# Editing a minibinder against the CRISPR-associated protein Csm2

Target, the type III-A CRISPR-associated protein Csm2 from Sutterellaceae (possibly a single domain of it): MANNTTSYASSALPKISLESDSSELYADTAEEAARCCRSTKCNKQAQLRRFYDELVMWHEKVFNKQTAEEQEKCFRELLPFIQMMRAKAAYAQSRDLIDQNFRDLFNNLIREVKSPKTLHAAKLFFEAFLGFEKYFESLNKRN

Starting design, a 76-residue minibinder: SEEEEKELERLLRKLDNYLGRILMPAEGEEPDPNFDMEKFIRDLKKKVEKVPNPEIKKKFEEMEEVYEEIKEALSQ

A model of the two together, with the target as the first chain:
Amino acid sequence: MANNTTSYASSALPKISLESDSSELYADTAEEAARCCRSTKCNKQAQLRRFYDELVMWHEKVFNKQTAEEQEKCFRELLPFIQMMRAKAAYAQSRDLIDQNFRDLFNNLIREVKSPKTLHAAKLFFEAFLGFEKYFESLNKRN
Amino acid sequence: SEEEEKELERLLRKLDNYLGRILMPAEGEEPDPNFDMEKFIRDLKKKVEKVPNPEIKKKFEEMEEVYEEIKEALSQ
């Protein structure tokens, strides 16, 4: 088994806890996650951004409500559709558009979305993740 | 056989199309309410098991997992 090039992709994915809402989540954890998802074959920025854009859409539907009570009710009504993004990730993987590292990361992230608060944290985390992923992608182009 | 593999590839494309209808309704055709996804997947699994082709098996297992994720999401 020739796997010496996969050692960069074999780093353990960081554990994500959206309830903590710590600054480390949006910095060190997001950067480590992006490093695990570096790839020359898949995980292209345009593809990852489609997942981010959908997450933002759900976030906006919830946070366009005026009160916390309305936001909670809206979130509960939308939860099946938010969780459907995990199926969309599996579908993208079946078309070789993303790899197992990103799929595991995204599934873990979306499974942690349990309230309007964690939905907001997930949006901020993914935004930070994309920033680091874009930075890492630029380093590949130096080659 | 070669004919069996071609038929499985056709059925896999049909499965992929129906999964896409569920997941991406704004981009294509609506889901077919008369299509029995459970039965289709169950029947296809039996056929895939009879044909020793690892690429066909891998594709089927990936699509089976997509459907499992859909069911899990809808149970929320």

None of these binders was made or tested; all structures and binding effects were computed.

The site lay on the target's helices. Met84, Ala87, Ala90 and Tyr91 formed a largely nonpolar surface, accompanied by the basic residues Arg86, Lys88, Arg95, Arg103 and Arg111.

The starting binder met this site mainly through its first and third helices. Its Leu23, Val66, Ile70, Ala73 and Leu74 covered the nonpolar surface, while its Asp16, Glu65, Glu69 and Glu72 formed salt bridges with the target's arginines. Each variant was built from, and compared with, the best design up to that point, called the baseline.

## 1. G20D and Q76D

The first variant combined G20D with Q76D and ranked far worse than the starting design. Binder Gly20, in helix 1, had only grazed target Tyr91, while the binder's terminal Gln76 had rested against target Leu79, Pro80 and Gln83.

The variant could not be placed reliably on the target, so its new contacts were unknown. Aspartate at position 20 may have crowded the tyrosine, and a shorter, charged residue at the terminus may have lost useful packing. The two effects could not be separated, and neither edit was kept.

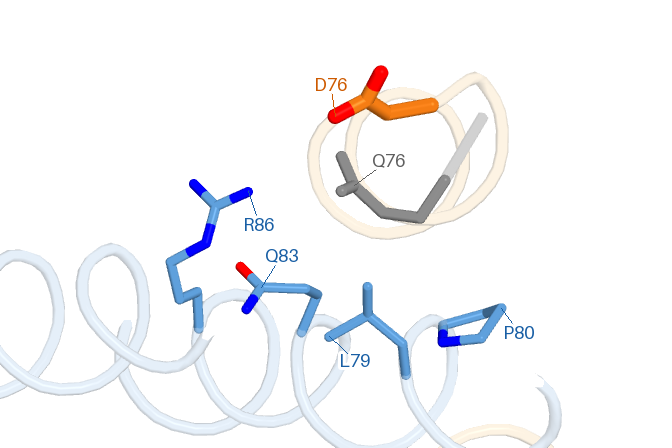
The Q76D edit, with the old side chain in gray, the new one in orange, and target Leu79, Pro80, Gln83 and Arg86 in blue. Here and below, any dashes link polar atoms that lie close in one sampled model; some don't hold up in repeat predictions, and the text doesn't count them.

## 2. A73L

With A73L alone, predicted affinity decreased sharply. Ala73, on the binder's third helix, had sat against target Gln83 and Met84, and the leucine variant yielded no dependable bound structure. Alanine lets helices approach closely, so a likely explanation was that leucine needed more room than this spot offered. The starting design remained the baseline.

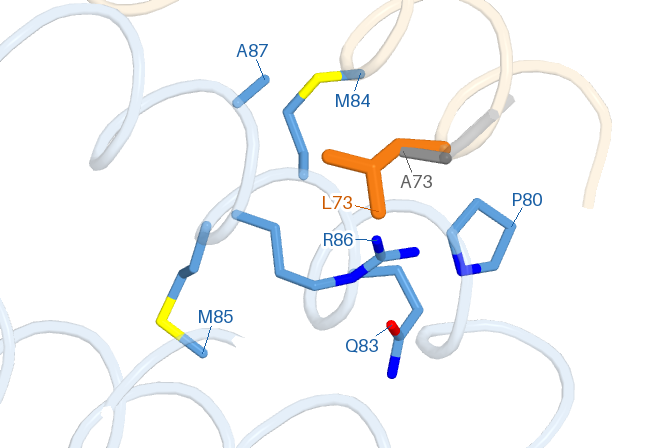
A73L, with the variant superimposed on the earlier design's pose, beside target Pro80, Gln83, Met84 and Ala87.

## 3. G20Y and E65Q

Pairing G20Y with E65Q made predicted binding much weaker. Binder Gly20 had been just within reach of target Tyr91, and binder Glu65, in helix 3, had lain against target Arg103 and formed a salt bridge with it.

How this variant would sit on the target was uncertain. Glutamine preserves glutamate's approximate shape but cannot form a salt bridge, and tyrosine adds a large ring where glycine has no side chain. Either could have caused the decline, and both were dropped.

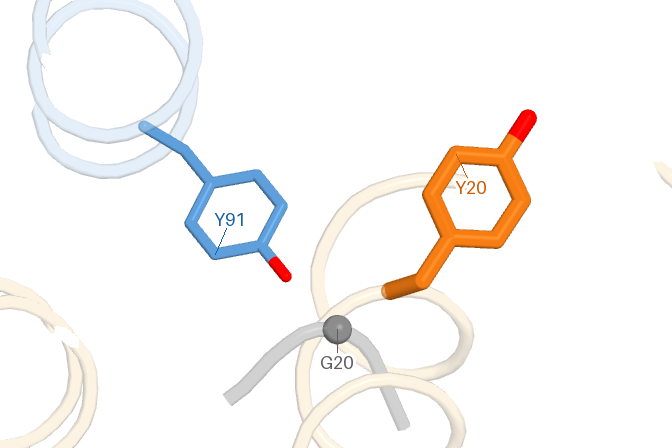
G20Y shown with target Tyr91.

## 4. K59R and E65Q

The variant carrying K59R and E65Q ranked far below the baseline and was set aside. Binder Lys59, in helix 3, had donated a hydrogen bond to the backbone of target Ser94. Arginine retains the positive charge but presents it on a broader, flatter group.

No trustworthy complex emerged to show the new contacts. E65Q had now appeared in two poor variants, which suggested that the salt bridge to target Arg103 mattered, although that edit was never tried alone.

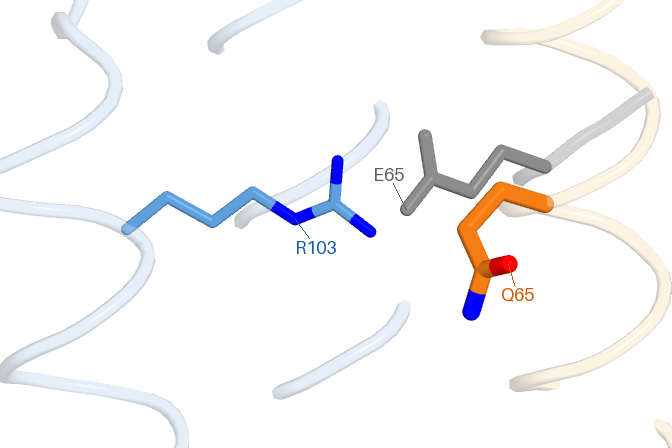
E65Q shown with target Arg103.

## 5. L19F

L19F increased predicted affinity. Leu19, in the binder's first helix, had made only marginal contact with target Tyr91, whereas phenylalanine packed against it. The larger aromatic side chain probably covered a part of the tyrosine that leucine could hardly reach.

Elsewhere, binder Glu69 gained a hydrogen bond to target Asn107, so a small adjustment across the interface may also have contributed. This variant became the baseline.

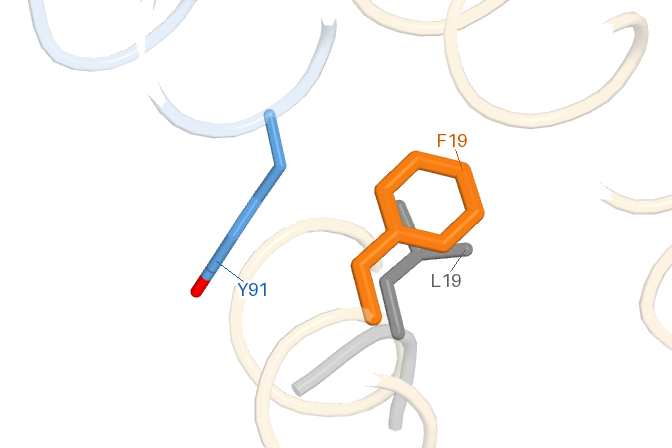
L19F beside target Tyr91.

## 6. L23M and E64Q

When L23M and E64Q were introduced together, predicted binding was far weaker. Binder Leu23, in helix 1, had nestled among target Met84, Ala87, Lys88 and Tyr91. Binder Glu64, in helix 3, had made no persistent contact with the target.

The variant's placement was too uncertain to interpret. Exchanging a branched leucine for a more flexible methionine in such a central spot seemed the likelier cause, but the paired edit left that unproven. Neither was carried forward.

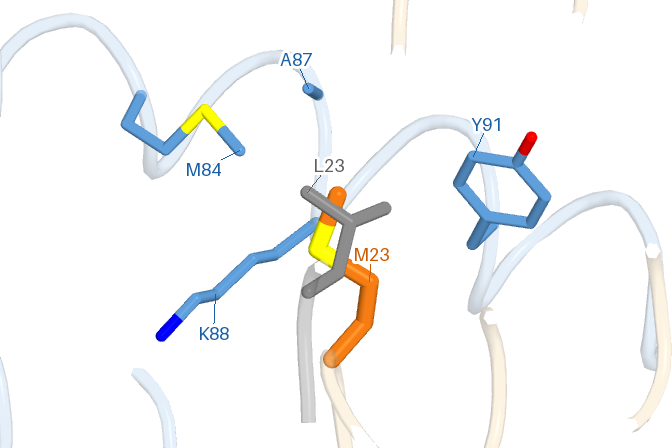
L23M among target Met84, Ala87, Lys88 and Tyr91.

## 7. F19H and E69Q

F19H together with E69Q produced a large decrease in predicted affinity. In the baseline, binder Phe19 lay against target Tyr91. Binder Glu69, in helix 3, formed salt bridges with target Arg86, Arg103 and Arg111, hydrogen-bonded to Asn107, and packed against Arg86 and Ala87.

No reliable binding arrangement was found for the variant. Histidine made the ring at position 19 smaller and more polar, and glutamine removed a negative charge from among the arginines. Both were plausible liabilities, and the baseline stayed as it was.

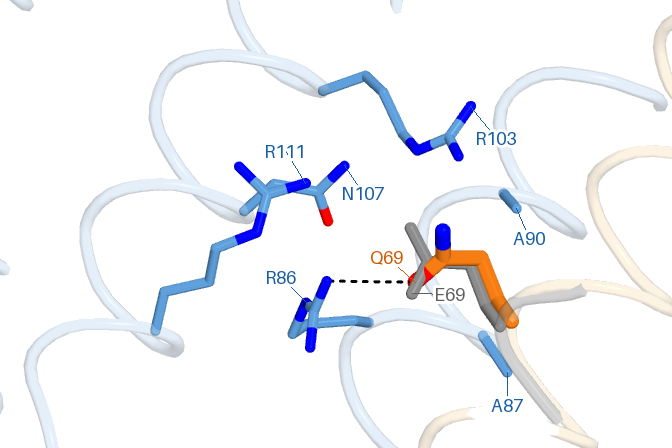
E69Q with target Arg86, Arg103, Asn107 and Arg111 nearby.

## 8. K59Y

The single edit K59Y ranked better than the baseline. Binder Lys59 had hydrogen-bonded to the backbone of target Ser94, while the tyrosine had no lasting contact with the target. The contacts therefore did not explain the gain, though they suggested that this hydrogen bond was dispensable. The new baseline carried Phe19 and Tyr59.

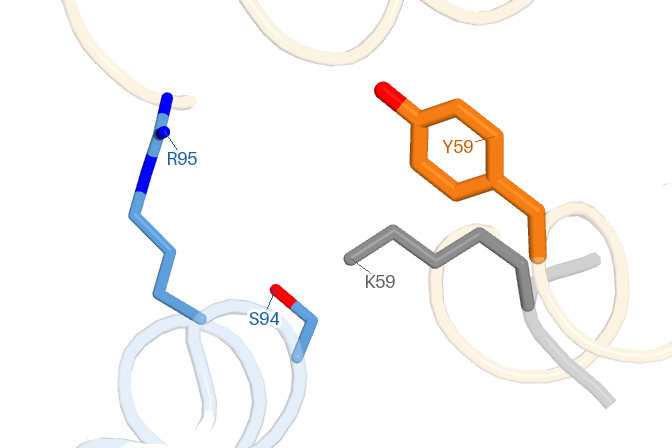
K59Y shown with target Ser94 and Arg95.

## 9. M24F and Y59K

M24F was combined with Y59K, a return to the original lysine, and predicted binding became stronger. In the baseline, binder Met24, in the loop after helix 1, leaned on target Tyr91. Phenylalanine contacted both Tyr91 and Lys88 of the target, and the restored binder Lys59 regained its hydrogen bond to the backbone of target Ser94.

This design differed from variant 5 only by M24F and had overtaken it, which pointed to the phenylalanine as the useful edit. Its flat ring probably suited both the tyrosine and the hydrocarbon stretch of the target lysine. The baseline now held Phe19, Phe24 and Lys59.

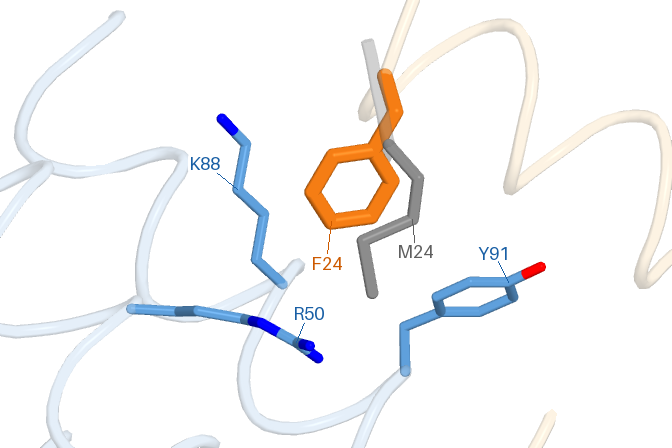
M24F with target Arg50, Lys88 and Tyr91.

## 10. L8I and R21K

L8I and R21K left predicted affinity essentially unchanged. Both positions were in the binder's first helix, and neither engaged the target consistently before or after editing. One swap preserved a hydrophobic side chain and the other a positive charge, so there was probably little to disturb. The edits were not retained.

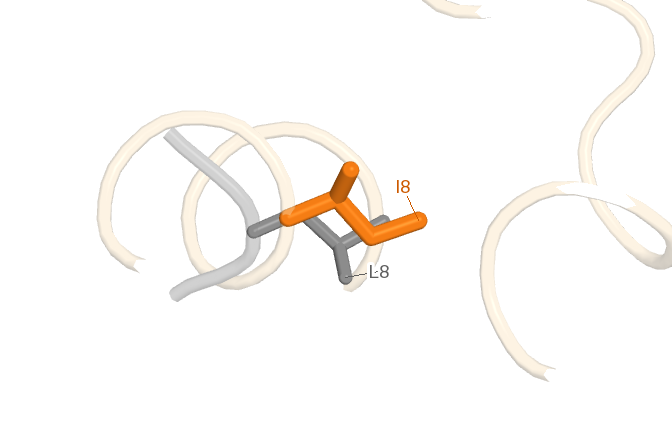
L8I on the binder, with no target residue near enough to be drawn.

## 11. D16K

The charge reversal D16K ranked about level with the baseline. Binder Asp16, in helix 1, had formed a salt bridge with target Arg95 and had engaged target Tyr91 through packing, a backbone hydrogen bond and a side-chain hydrogen bond.

Lysine kept the packing and the backbone bond but lost the other interactions. It instead hydrogen-bonded to the backbone of target Ser94, while binder Lys59 lost its own bond there. The salt bridge thus appeared replaceable, perhaps because the packing survived and a new polar contact formed. The baseline kept Asp16.

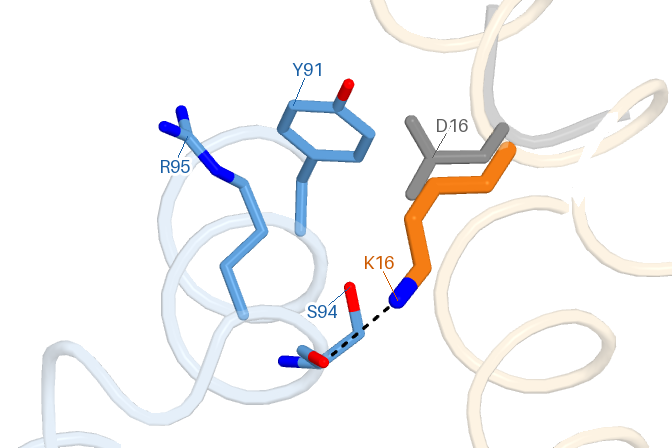
D16K beside target Tyr91, Ser94 and Arg95.

## 12. E27D

Predicted binding was much the same after E27D. This binder loop position had no stable contact with the target as either glutamate or aspartate. Shortening the side chain while keeping its charge seemed to matter little there, and the edit was not adopted.

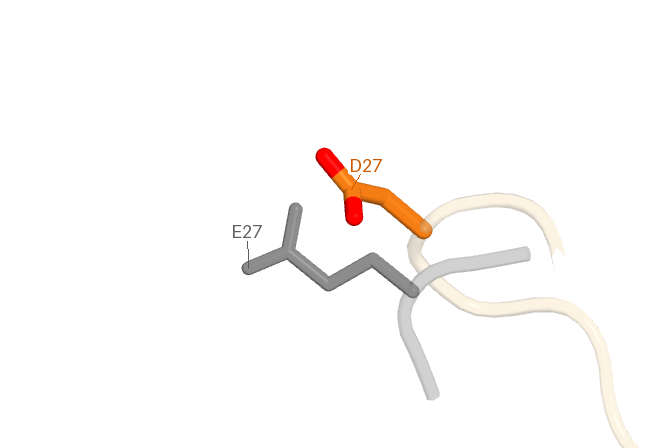
E27D on the binder, with no target residue in drawing range.

## 13. E5D and N17S

Introducing E5D and N17S made no appreciable difference to the ranking. Both edits shortened polar side chains in the binder's first helix, and neither the old nor the new residues held a contact with the target. That probably accounted for the neutral result, and the baseline was unchanged.

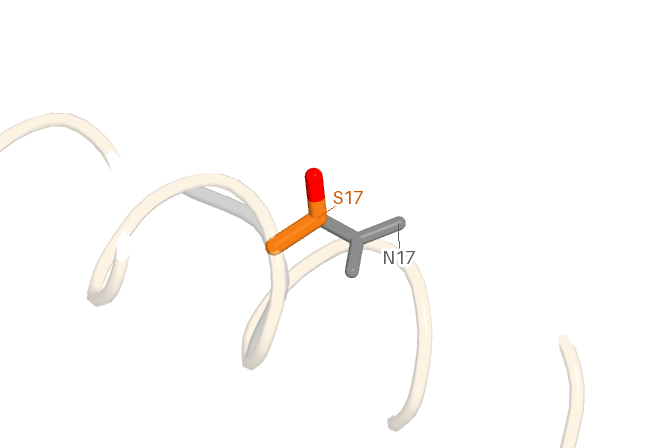
N17S on the binder, too far from the target for any of its residues to appear.

## 14. M37A and E62Q

With M37A and E62Q, predicted affinity increased. Binder position 37, in helix 2, made no sustained target contact as methionine or alanine. Binder position 62, in helix 3, packed against target Ser94 as both glutamate and glutamine.

These contacts offered no clear explanation. In the starting design, binder Glu62 had been near target Asp96, so removing its charge might have eased repulsion, but that proximity was not evident in the current baseline. An indirect effect of M37A was also possible. Both edits entered the baseline.

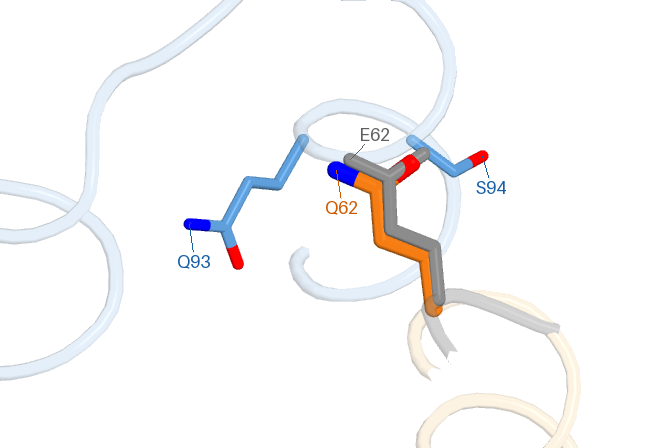
E62Q next to target Gln93 and Ser94.

## 15. D16S and L23I

D16S and L23I together weakened predicted binding. Binder Ser16 kept only the backbone hydrogen bond to target Tyr91, giving up aspartate's side-chain interactions with that residue and with target Arg95. Binder Ile23 still touched target Ala87, Lys88 and Tyr91 but no longer reached Met84.

Serine may have been too short to pack as aspartate and lysine had, and isoleucine, which branches nearer the backbone, may have fitted less well than leucine. The share of each was unknown, and both edits were discarded.

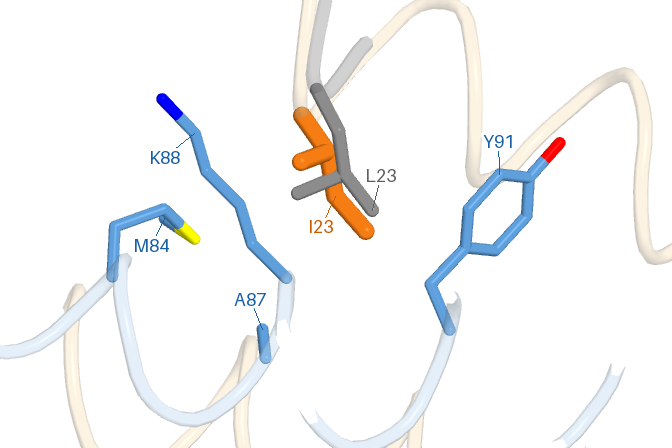
L23I among target Met84, Ala87, Lys88 and Tyr91.

## 16. E69S

E69S on its own ranked worse than the baseline. The binder's new serine retained contact with target Ala87 but lost the salt bridges to Arg86, Arg103 and Arg111, the hydrogen bond to Asn107 and the packing against Arg86. This isolated edit supported the inference that the basic patch favored a long, negatively charged side chain. Glu69 stayed in the binder.

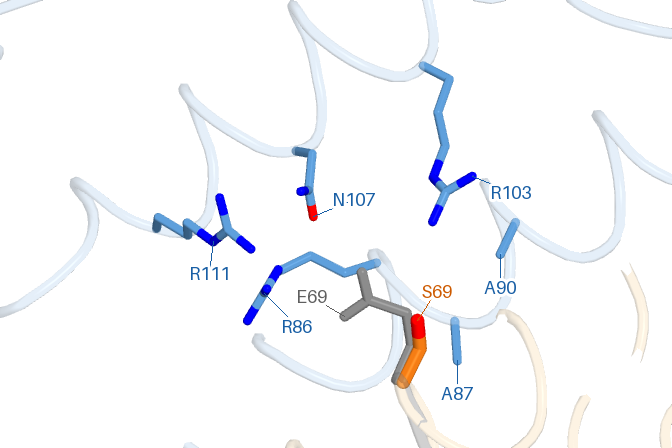
E69S with target Arg86, Ala87, Arg103, Asn107 and Arg111.

## The final design

The best design overall was variant 14: SEEEEKELERLLRKLDNYFGRILFPAEGEEPDPNFDAEKFIRDLKKKVEKVPNPEIKKKFEQMEEVYEEIKEALSQ

It differed from the start by L19F, M24F, M37A and E62Q. It ranked far better than the starting design, and its interface was predicted with confidence.

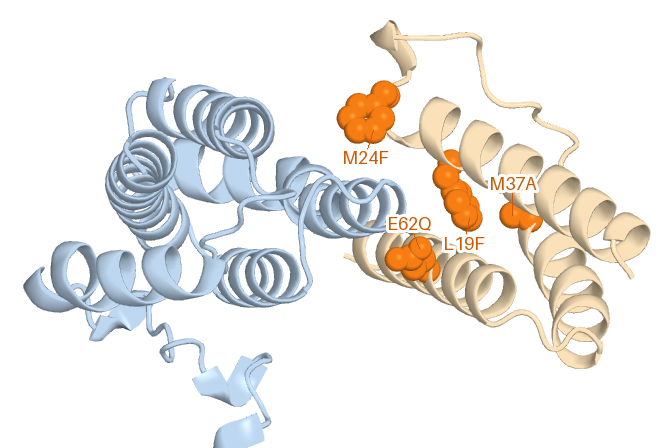
The whole final complex, with the target in pale blue, the binder in pale orange, and side chains that differ from the start as orange spheres.

## What the predictions favored for this target

The predictions favored nonpolar coverage around target Tyr91, with phenylalanine at binder positions 19 and 24 and leucine at 23. Binder Val66, Ile70, Ala73 and Leu74 continued that coverage toward target Met84, and binder Gln76 reached target Leu79, Pro80 and Gln83. Binder position 16 accepted aspartate or lysine, both of which packed against the tyrosine.

Opposite the target's Arg86, Arg103 and Arg111, the favored design placed glutamates at binder positions 65, 69 and 72. The evidence was direct for Glu69, came only from paired edits for Glu65, and rested on modelled contacts alone for Glu72. Neutral glutamine at binder position 62 was favored in combination with alanine at 37.

The clearest things to avoid were a bulky residue such as leucine at binder position 73 and a short, uncharged one at 69. Paired edits also argued for caution in enlarging the binder's Gly20, replacing its Leu23 or neutralizing its Glu65. Variants with only conservative swaps away from the interface brought no predicted benefit.